# Reading a nanobody interface on a peptidylprolyl isomerase

A tryptophan sits on a strand of this peptidylprolyl isomerase from Dimargaris cristalligena, with isoleucines and a proline-bearing loop nearby. Our binder, a nanobody, is modelled against this patch.

Target sequence: MGVDIKTIAEGYGPNPKQGQTVTIHYTSILPNGSKFDSSHDRNCPSSFVVGRGKVIRGWEEAVLKMKKGGKAWLTVTPDYGFGSRGSLPIIPPNSKLIFDFELIDIK

Starting nanobody: QVQLQESGGGLVQAGGSLRLSCAASGSLDGVLSMTWYRQAPGKQREWVATMFKFGKKFYASSVEGRFTLSRDNAKNTVYLQMNSLKPEDTAVYYCNLKKDDDDYWGQGTQVTVSS

Structure prediction before any mutation:
Amino acid sequence: MGVDIKTIAEGYGPNPKQGQTVTIHYTSILPNGSKFDSSHDRNCPSSFVVGRGKVIRGWEEAVLKMKKGGKAWLTVTPDYGFGSRGSLPIIPPNSKLIFDFELIDIK
Amino acid sequence: QVQLQESGGGLVQAGGSLRLSCAASGSLDGVLSMTWYRQAPGKQREWVATMFKFGKKFYASSVEGRFTLSRDNAKNTVYLQMNSLKPEDTAVYYCNLKKDDDDYWGQGTQVTVSS
Repeated sequence: MGVDIKTIAEGYGPNPKQGQTVTIHYTSILPNGSKFDSSHDRNCPSSFVVGRGKVIRGWEEAVLKMKKGGKAWLTVTPDYGFGSRGSLPIIPPNSKLIFDFELIDIK
Repeated sequence: QVQLQESGGGLVQAGGSLRLSCAASGSLDGVLSMTWYRQAPGKQREWVATMFKFGKKFYASSVEGRFTLSRDNAKNTVYLQMNSLKPEDTAVYYCNLKKDDDDYWGQGTQVTVSS
């Protein structure tokens, strides 16, 4: 299914729609448990516009099913992440990815 | 502070099975994952399998279908059931626990698979 969403906290209100800007906190994790990127380490949330292709497909699809204030663990298959090429040297080819994801705001 | 104790290693003939245990103790709030690694003499340490705190499991392709993780939360223990063992699985197996931004390691347990 490309992205698996394990809800930790449901949140409130409507789901994001195409064209809205979402603000998130996240921690990105490889299957071996290694963290490779986190907005928490920068103390700065990240934002993107839904449906613009600026983030991996797993994120695009996951936020559509979340609500403001929601928290989830995402498991993303390679085709919804960085595919067969990966993003060397950090993300090997055909990597599943895990994200600790928080949807902070929808505008 | 976290302590890890591996057990269950030994000598087994090819095709056989072993179950490794990694018992964790100490301050365990905030544990993200428990992972098995292995290292054969003269080789780099190799990732084997990871159990994440919400039950997700991941395996290296070399062991998938043969090795299975399970967990006993009451004992804070993760198990690695190793079936259909091959001489290539011979290594010292290490347990790693990730908590917050820290890694904790056990001392290792030897697995030897004879032909």

All structures and binding effects here are computed, not measured, and may be mistaken. Numbering is sequential along each chain, not by an antibody scheme. Each mutant is compared with its parent, the best design so far. Changes are always to the binder.

## 1. CDR2 positions 52, 54 and 58

Do Phe52Val, Phe54Gln and Phe58Thr mature affinity?

Prediction: No, they erode it severely. In the parent, Phe52 touches target Ile29, Pro31, Gly33, Trp73 and Ile98. Phe54 meets target Lys6, Ile8 and Trp73, and Phe58 covers target Pro31, Thr75, Lys96 and Ile98. The mutant cannot be placed reliably, probably because so much hydrophobic surface goes at once.

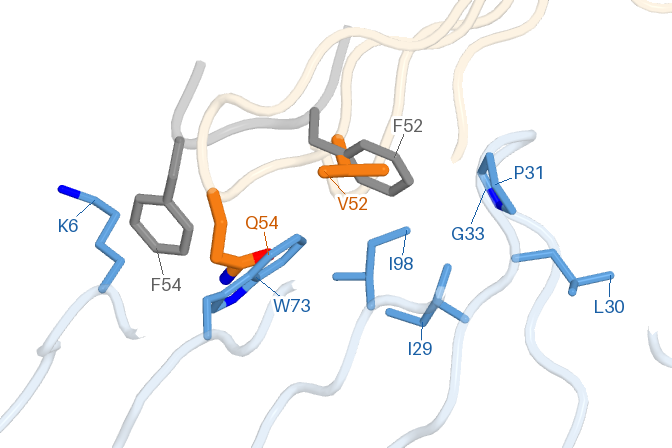
Phe52Val and Phe54Gln overlaid on the parent's pose near target Lys6, Ile29 and Trp73, with old side chains gray, new ones orange and target residues blue. The close-ups each come from a single predicted structure, whose polar contacts are dashed; a bond that most other predictions lack is treated as absent in the text.

## 2. CDR2 positions 53 and 58

Is binding lost with Lys53Arg and Phe58Asp?

Prediction: Yes, it declines steeply. Lys53 rests against target Trp73 in the parent, but the mutant's placement is uncertain. Aspartate may be costly beside the nonpolar target Pro31 and Ile98, though arginine could share the blame.

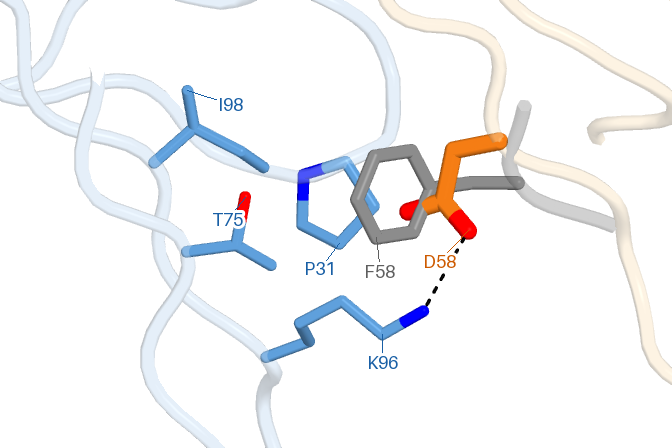
Phe58Asp with target Pro31, Thr75, Lys96 and Ile98.

## 3. Positions 33, 54 and 56

Do Ser33Gly in CDR1, with Phe54Tyr and Lys56Ile in CDR2, leave binding better or worse?

Prediction: Better, so this becomes the parent. Tyr54 keeps the old ring's contacts and adds a backbone hydrogen bond to target Lys6. Ile56 trades a salt bridge with target Asp4 for packing against Trp73, while position 33 gives up a faint contact. Binder Thr35 gains a hydrogen bond to the target Asn32 backbone, and binder Thr50 stops touching Asn32. Fuller cover of the tryptophan plausibly helps, but no change is isolated.

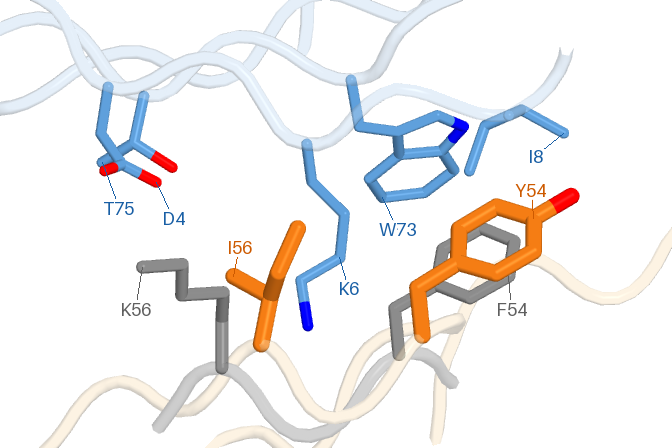
Phe54Tyr and Lys56Ile with target Asp4, Lys6, Ile8 and Trp73.

## 4. CDR2 positions 54 and 56

Would Tyr54Gly with Ile56Arg count as affinity maturation?

Prediction: No, affinity drops sharply. Both parent residues lean on target Trp73, and no dependable pose survives their replacement. Glycine removes a ring and arginine puts charge where a hydrocarbon sat, which likely undoes that packing.

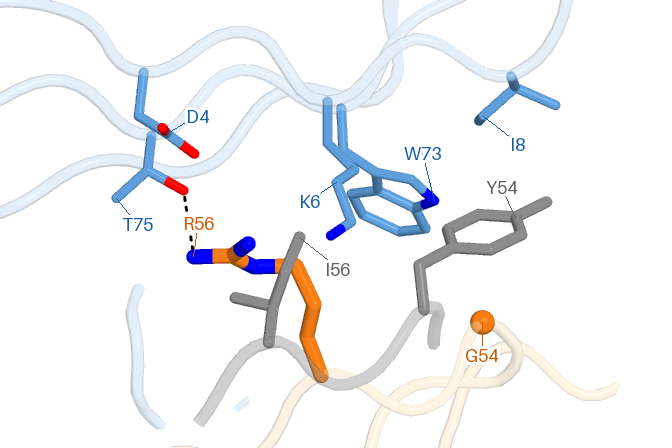
Tyr54Gly and Ile56Arg with target Lys6, Ile8 and Trp73.

## 5. Positions 35 and 54

Do Thr35Ile in CDR1 and Tyr54Arg cost binding?

Prediction: Yes, it declines. Lacking a hydroxyl, Ile35 loses the hydrogen bond to target Asn32 and only grazes it. Arg54 still reaches target Ile8 and Trp73 but lets go of Lys6, perhaps through like-charge repulsion. Binder Lys98 also leaves target Ser34.

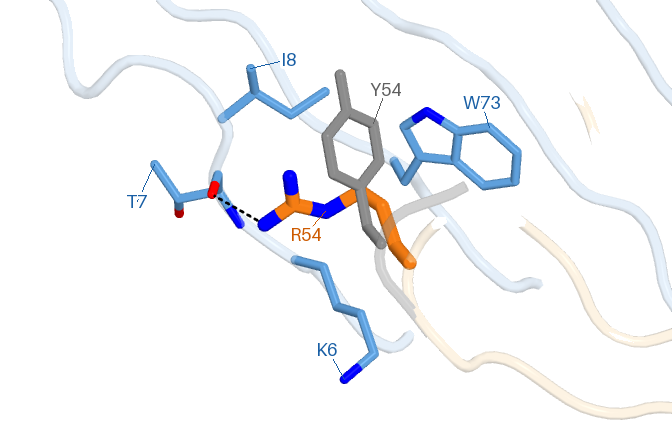
Tyr54Arg with target Lys6, Ile8 and Trp73.

## 6. CDR1 positions 29 and 35

Is binding better or worse with Asp29Ser and Thr35Ser?

Prediction: Better, and both are carried forward. Ser35 keeps the hydrogen bond to the target Asn32 backbone, and binder position 29 has no lasting contact in either form. The contacts do not explain the gain.

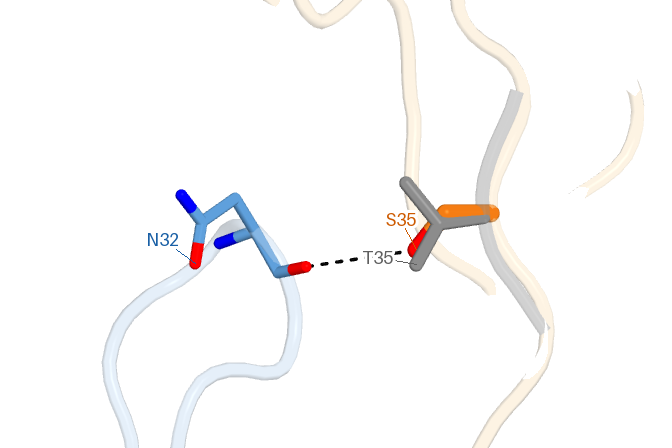
Thr35Ser beside target Asn32.

## 7. CDR2 positions 52 and 58

Are Phe52Ala and Phe58Leu affinity-maturing changes?

Prediction: No, affinity falls a long way. The parent's two rings share target Pro31 and Ile98, and without them the model finds no convincing fit. Alanine presumably leaves a gap where Phe52 spans the loop and Trp73.

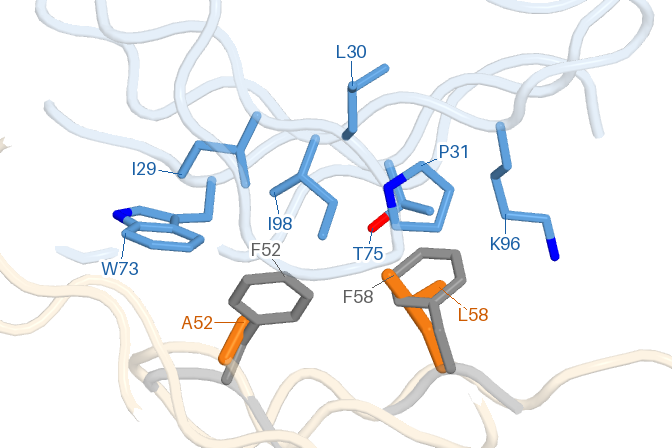
Phe52Ala and Phe58Leu with target Ile29, Pro31, Trp73 and Ile98.

## 8. Positions 32, 35 and 101

Does binding suffer with Leu32Arg and Ser35Lys in CDR1, plus Asp101Gln in CDR3?

Prediction: Yes, heavily. Leu32 packs against target Ile29 and Trp73, whereas arginine merely brushes them and their neighbours. Binder Lys35 keeps the bond to target Asn32, but Gln101 loses a salt bridge to the target's own Lys35. Binder Lys98 also releases target Gly33 and Ser34. Long, charged side chains may fit this edge poorly.

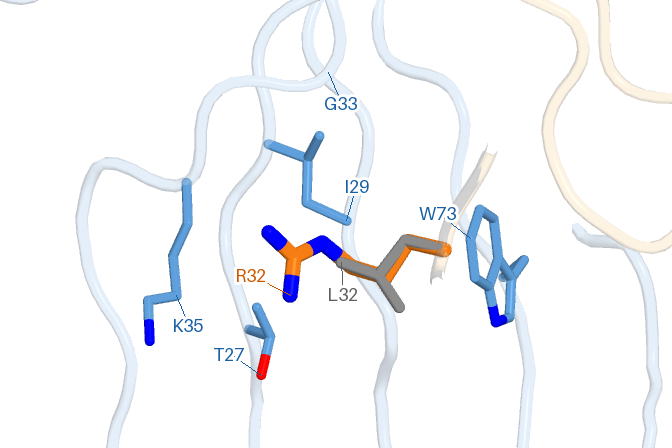
Leu32Arg with target Thr27, Ile29, Lys35 and Trp73.

## 9. Positions 32, 54 and 58

Do Leu32Asn, Tyr54Leu and Phe58Asp make a better or worse binder?

Prediction: Much worse. Binder Asn32 keeps target Ile29 but loses Trp73. Leu54 retains tyrosine's packing partners without the backbone bond. Asp58 keeps target Pro31 and forms a salt bridge with Lys96, but drops Thr75 and Ile98. That bridge and a new contact between binder Ile56 and target Lys6 apparently cannot offset the losses.

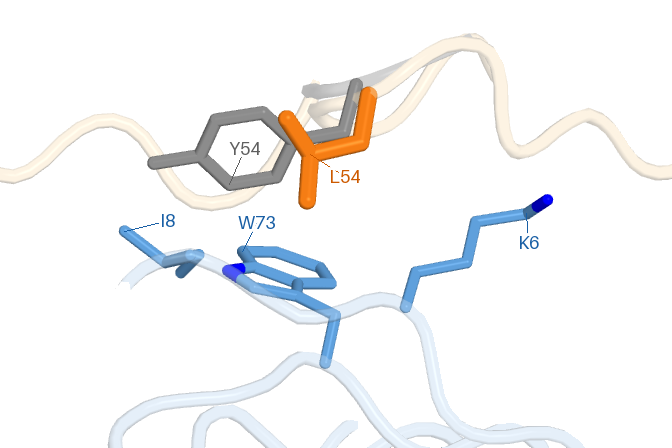
Tyr54Leu with target Lys6, Ile8 and Trp73.

## 10. Positions 58 and 102

Does Phe58Pro, with Asp102Arg in CDR3, mature affinity?

Prediction: Yes, affinity improves, giving a new parent. Pro58 touches only target Pro31, and position 102 makes no stable contact before or after. Binder Lys98 gains a hydrogen bond to the target Asn32 backbone, while binder Asp101 loses its salt bridge. Proline's rigidity or the altered CDR3 charge might help, but the two cannot be separated.

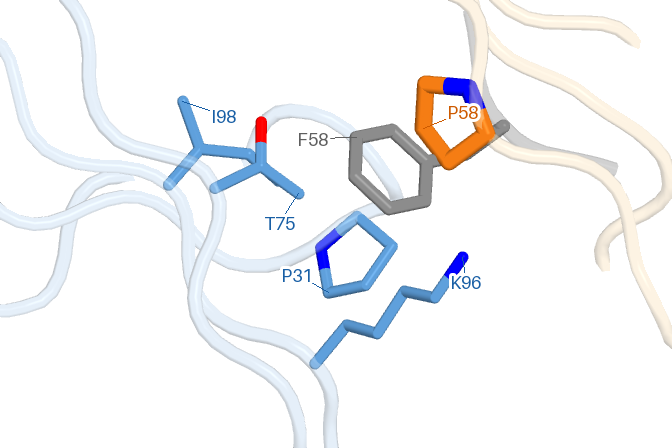
Phe58Pro with target Pro31, Thr75, Lys96 and Ile98.

## 11. Positions 35, 52 and 56

Is binding lost with Ser35Leu, Phe52Leu and Ile56Leu?

Prediction: Yes, it falls drastically, leaving no trustworthy pose. Leucine cannot make serine's hydrogen bond to target Asn32, and it reshapes two side chains lying against target Trp73. Hydrophobicity alone seems insufficient.

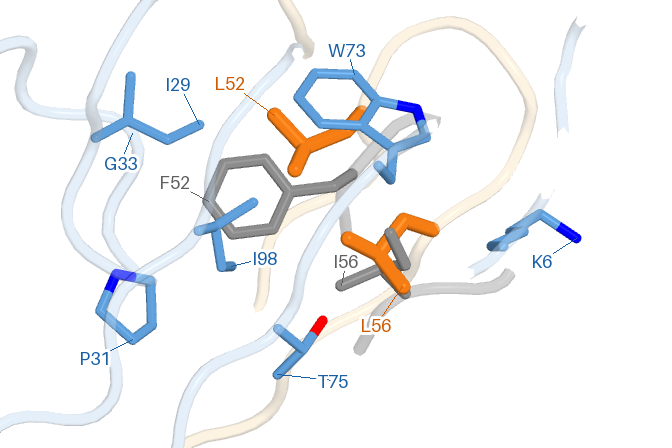
Phe52Leu and Ile56Leu with target Ile29, Pro31, Trp73 and Ile98.

## 12. Positions 35 and 58

Where do Ser35Thr and Pro58Phe leave binding, better or worse?

Prediction: Worse. Phe58 regains target Thr75, Lys96 and Ile98, and Thr35 adds packing to its bond with target Asn32. Binder Leu32 returns to target Trp73. Binder Asp101 recovers its salt bridge but approaches the like-charged target Asp41, and binder Lys98 loses its bond to Asn32. Those polar costs may outweigh the extra packing.

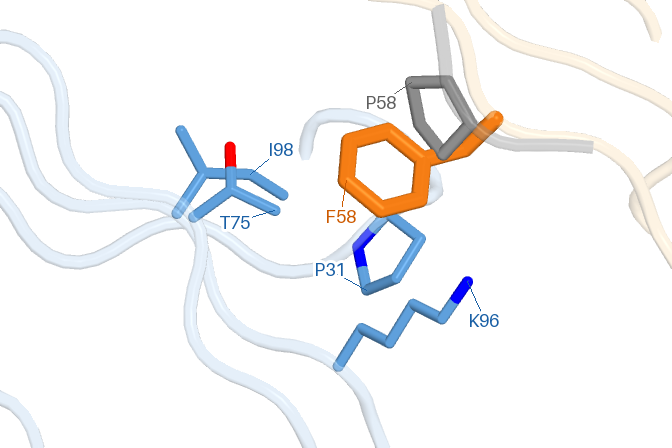
Pro58Phe with target Pro31, Thr75, Lys96 and Ile98.

## 13. Positions 32, 35 and 54

Would Leu32Arg, Ser35Lys and Tyr54Arg mature affinity?

Prediction: No, they erode it greatly, and the pose becomes unreliable. In the parent, Leu32 touches target Ile29, Ser35 bonds to target Asn32, and Tyr54 covers target Ile8 and Trp73. This largely nonpolar patch probably tolerates so much positive charge badly.

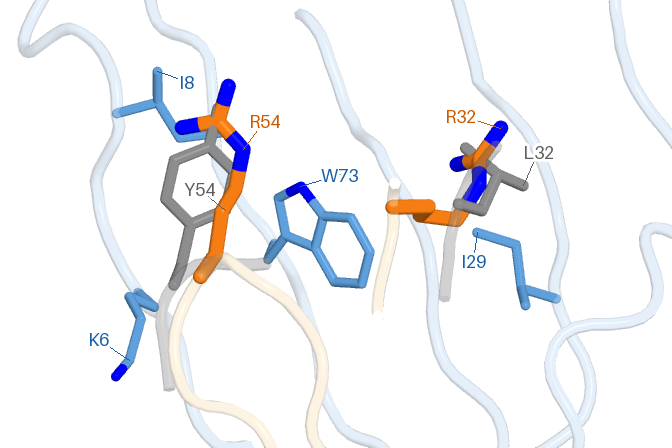
Leu32Arg and Tyr54Arg with target Ile8, Ile29 and Trp73.

## 14. Positions 53 and 96

Does binding weaken with Lys53Gln and the CDR3 change Asn96Ile?

Prediction: Yes, it weakens. Gln53 loses lysine's light touch on target Trp73, and binder position 96 has no persistent contact either way. Binder Lys98 leaves target Ser34, while binder Asp101 regains its salt bridge but nears target Asp41. The effect may be indirect, through a shift in CDR3.

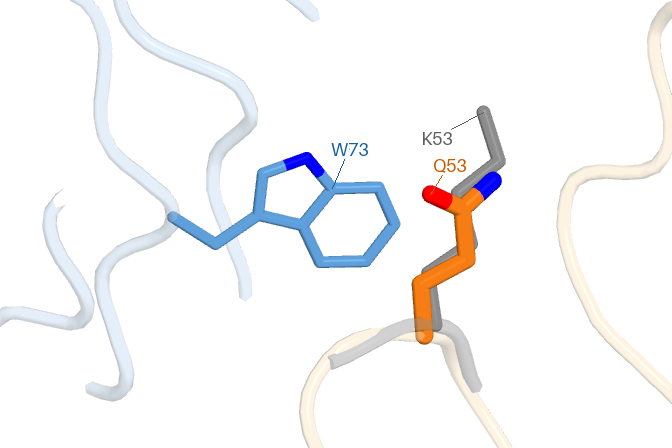
Lys53Gln beside target Trp73.

## 15. CDR2 positions 52 and 54

Is the binder better or worse with Phe52Trp and Tyr54Glu?

Prediction: Far worse, with no credible placement on the target. Tryptophan may overfill the space Phe52 occupies among target Ile29, Pro31 and Trp73. Glutamate also puts charge where tyrosine covers target Ile8 and Trp73.

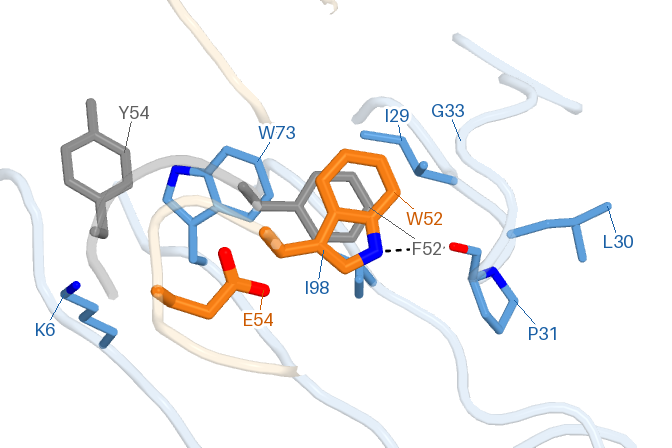
Phe52Trp and Tyr54Glu with target Lys6, Ile29, Pro31 and Trp73.

## 16. Positions 35, 50 and 56

Do Ser35Gln, Thr50Leu and Ile56Asn amount to affinity maturation?

Prediction: No, affinity drops steeply and no pose is convincing. Ser35 and CDR2's Thr50 bond to the backbones of target Asn32 and Pro31, respectively. Larger replacements may crowd that loop, while asparagine is a polar substitute for isoleucine against target Trp73.

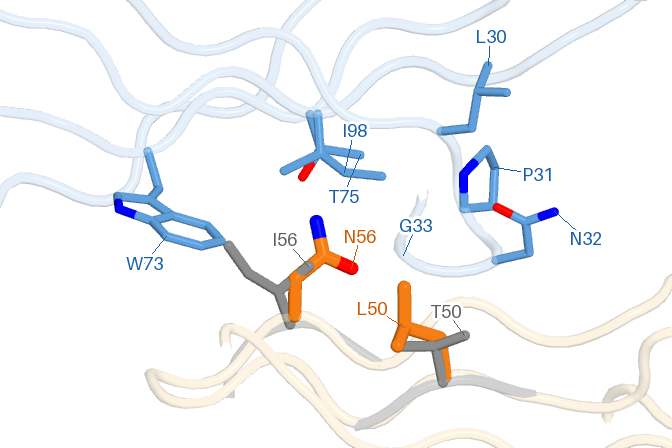
Thr50Leu and Ile56Asn overlaid on the parent's pose near target Pro31, Asn32 and Trp73.

## What this target wants

Mutant 10 is the best overall, with a confidently modelled interface and predicted binding far better than at the start. It carries Asp29Ser, Ser33Gly, Thr35Ser, Phe54Tyr, Lys56Ile, Phe58Pro and Asp102Arg.

Final nanobody: QVQLQESGGGLVQAGGSLRLSCAASGSLSGVLGMSWYRQAPGKQREWVATMFKYGIKPYASSVEGRFTLSRDNAKNTVYLQMNSLKPEDTAVYYCNLKKDDRDYWGQGTQVTVSS

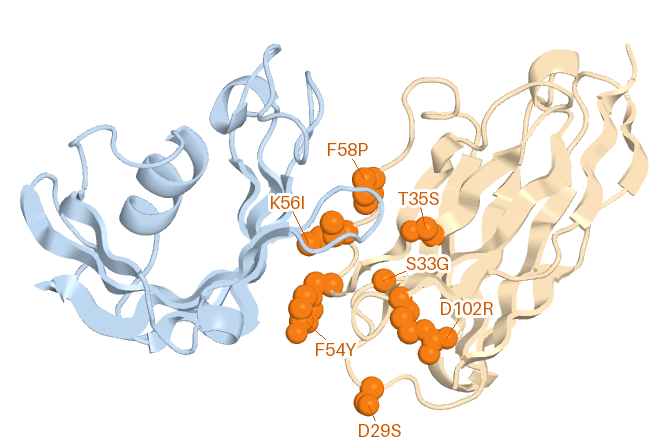
The final complex, with the target pale blue, the binder pale orange and changed side chains as orange spheres.

The predictions favor hydrophobic cover for target Trp73 and the nearby isoleucines, supplied by binder Phe52, an aromatic ring at 54, Ile56 and Leu32. Every mutant that replaces Phe52 loses its pose, although each carries other changes too.

Along the target's loop, they favor small hydroxyl side chains at binder positions 35 and 50, bonding to the Asn32 and Pro31 backbones. Framework Trp47 packs against both residues, and binder Lys98 adds another backbone bond. Position 58 needs no large ring, since proline serves in the best design.

The predictions argue against resizing Phe52, putting charge at binder positions 32 or 54, adding bulk at 35, and giving up hydrophobic packing for a salt bridge.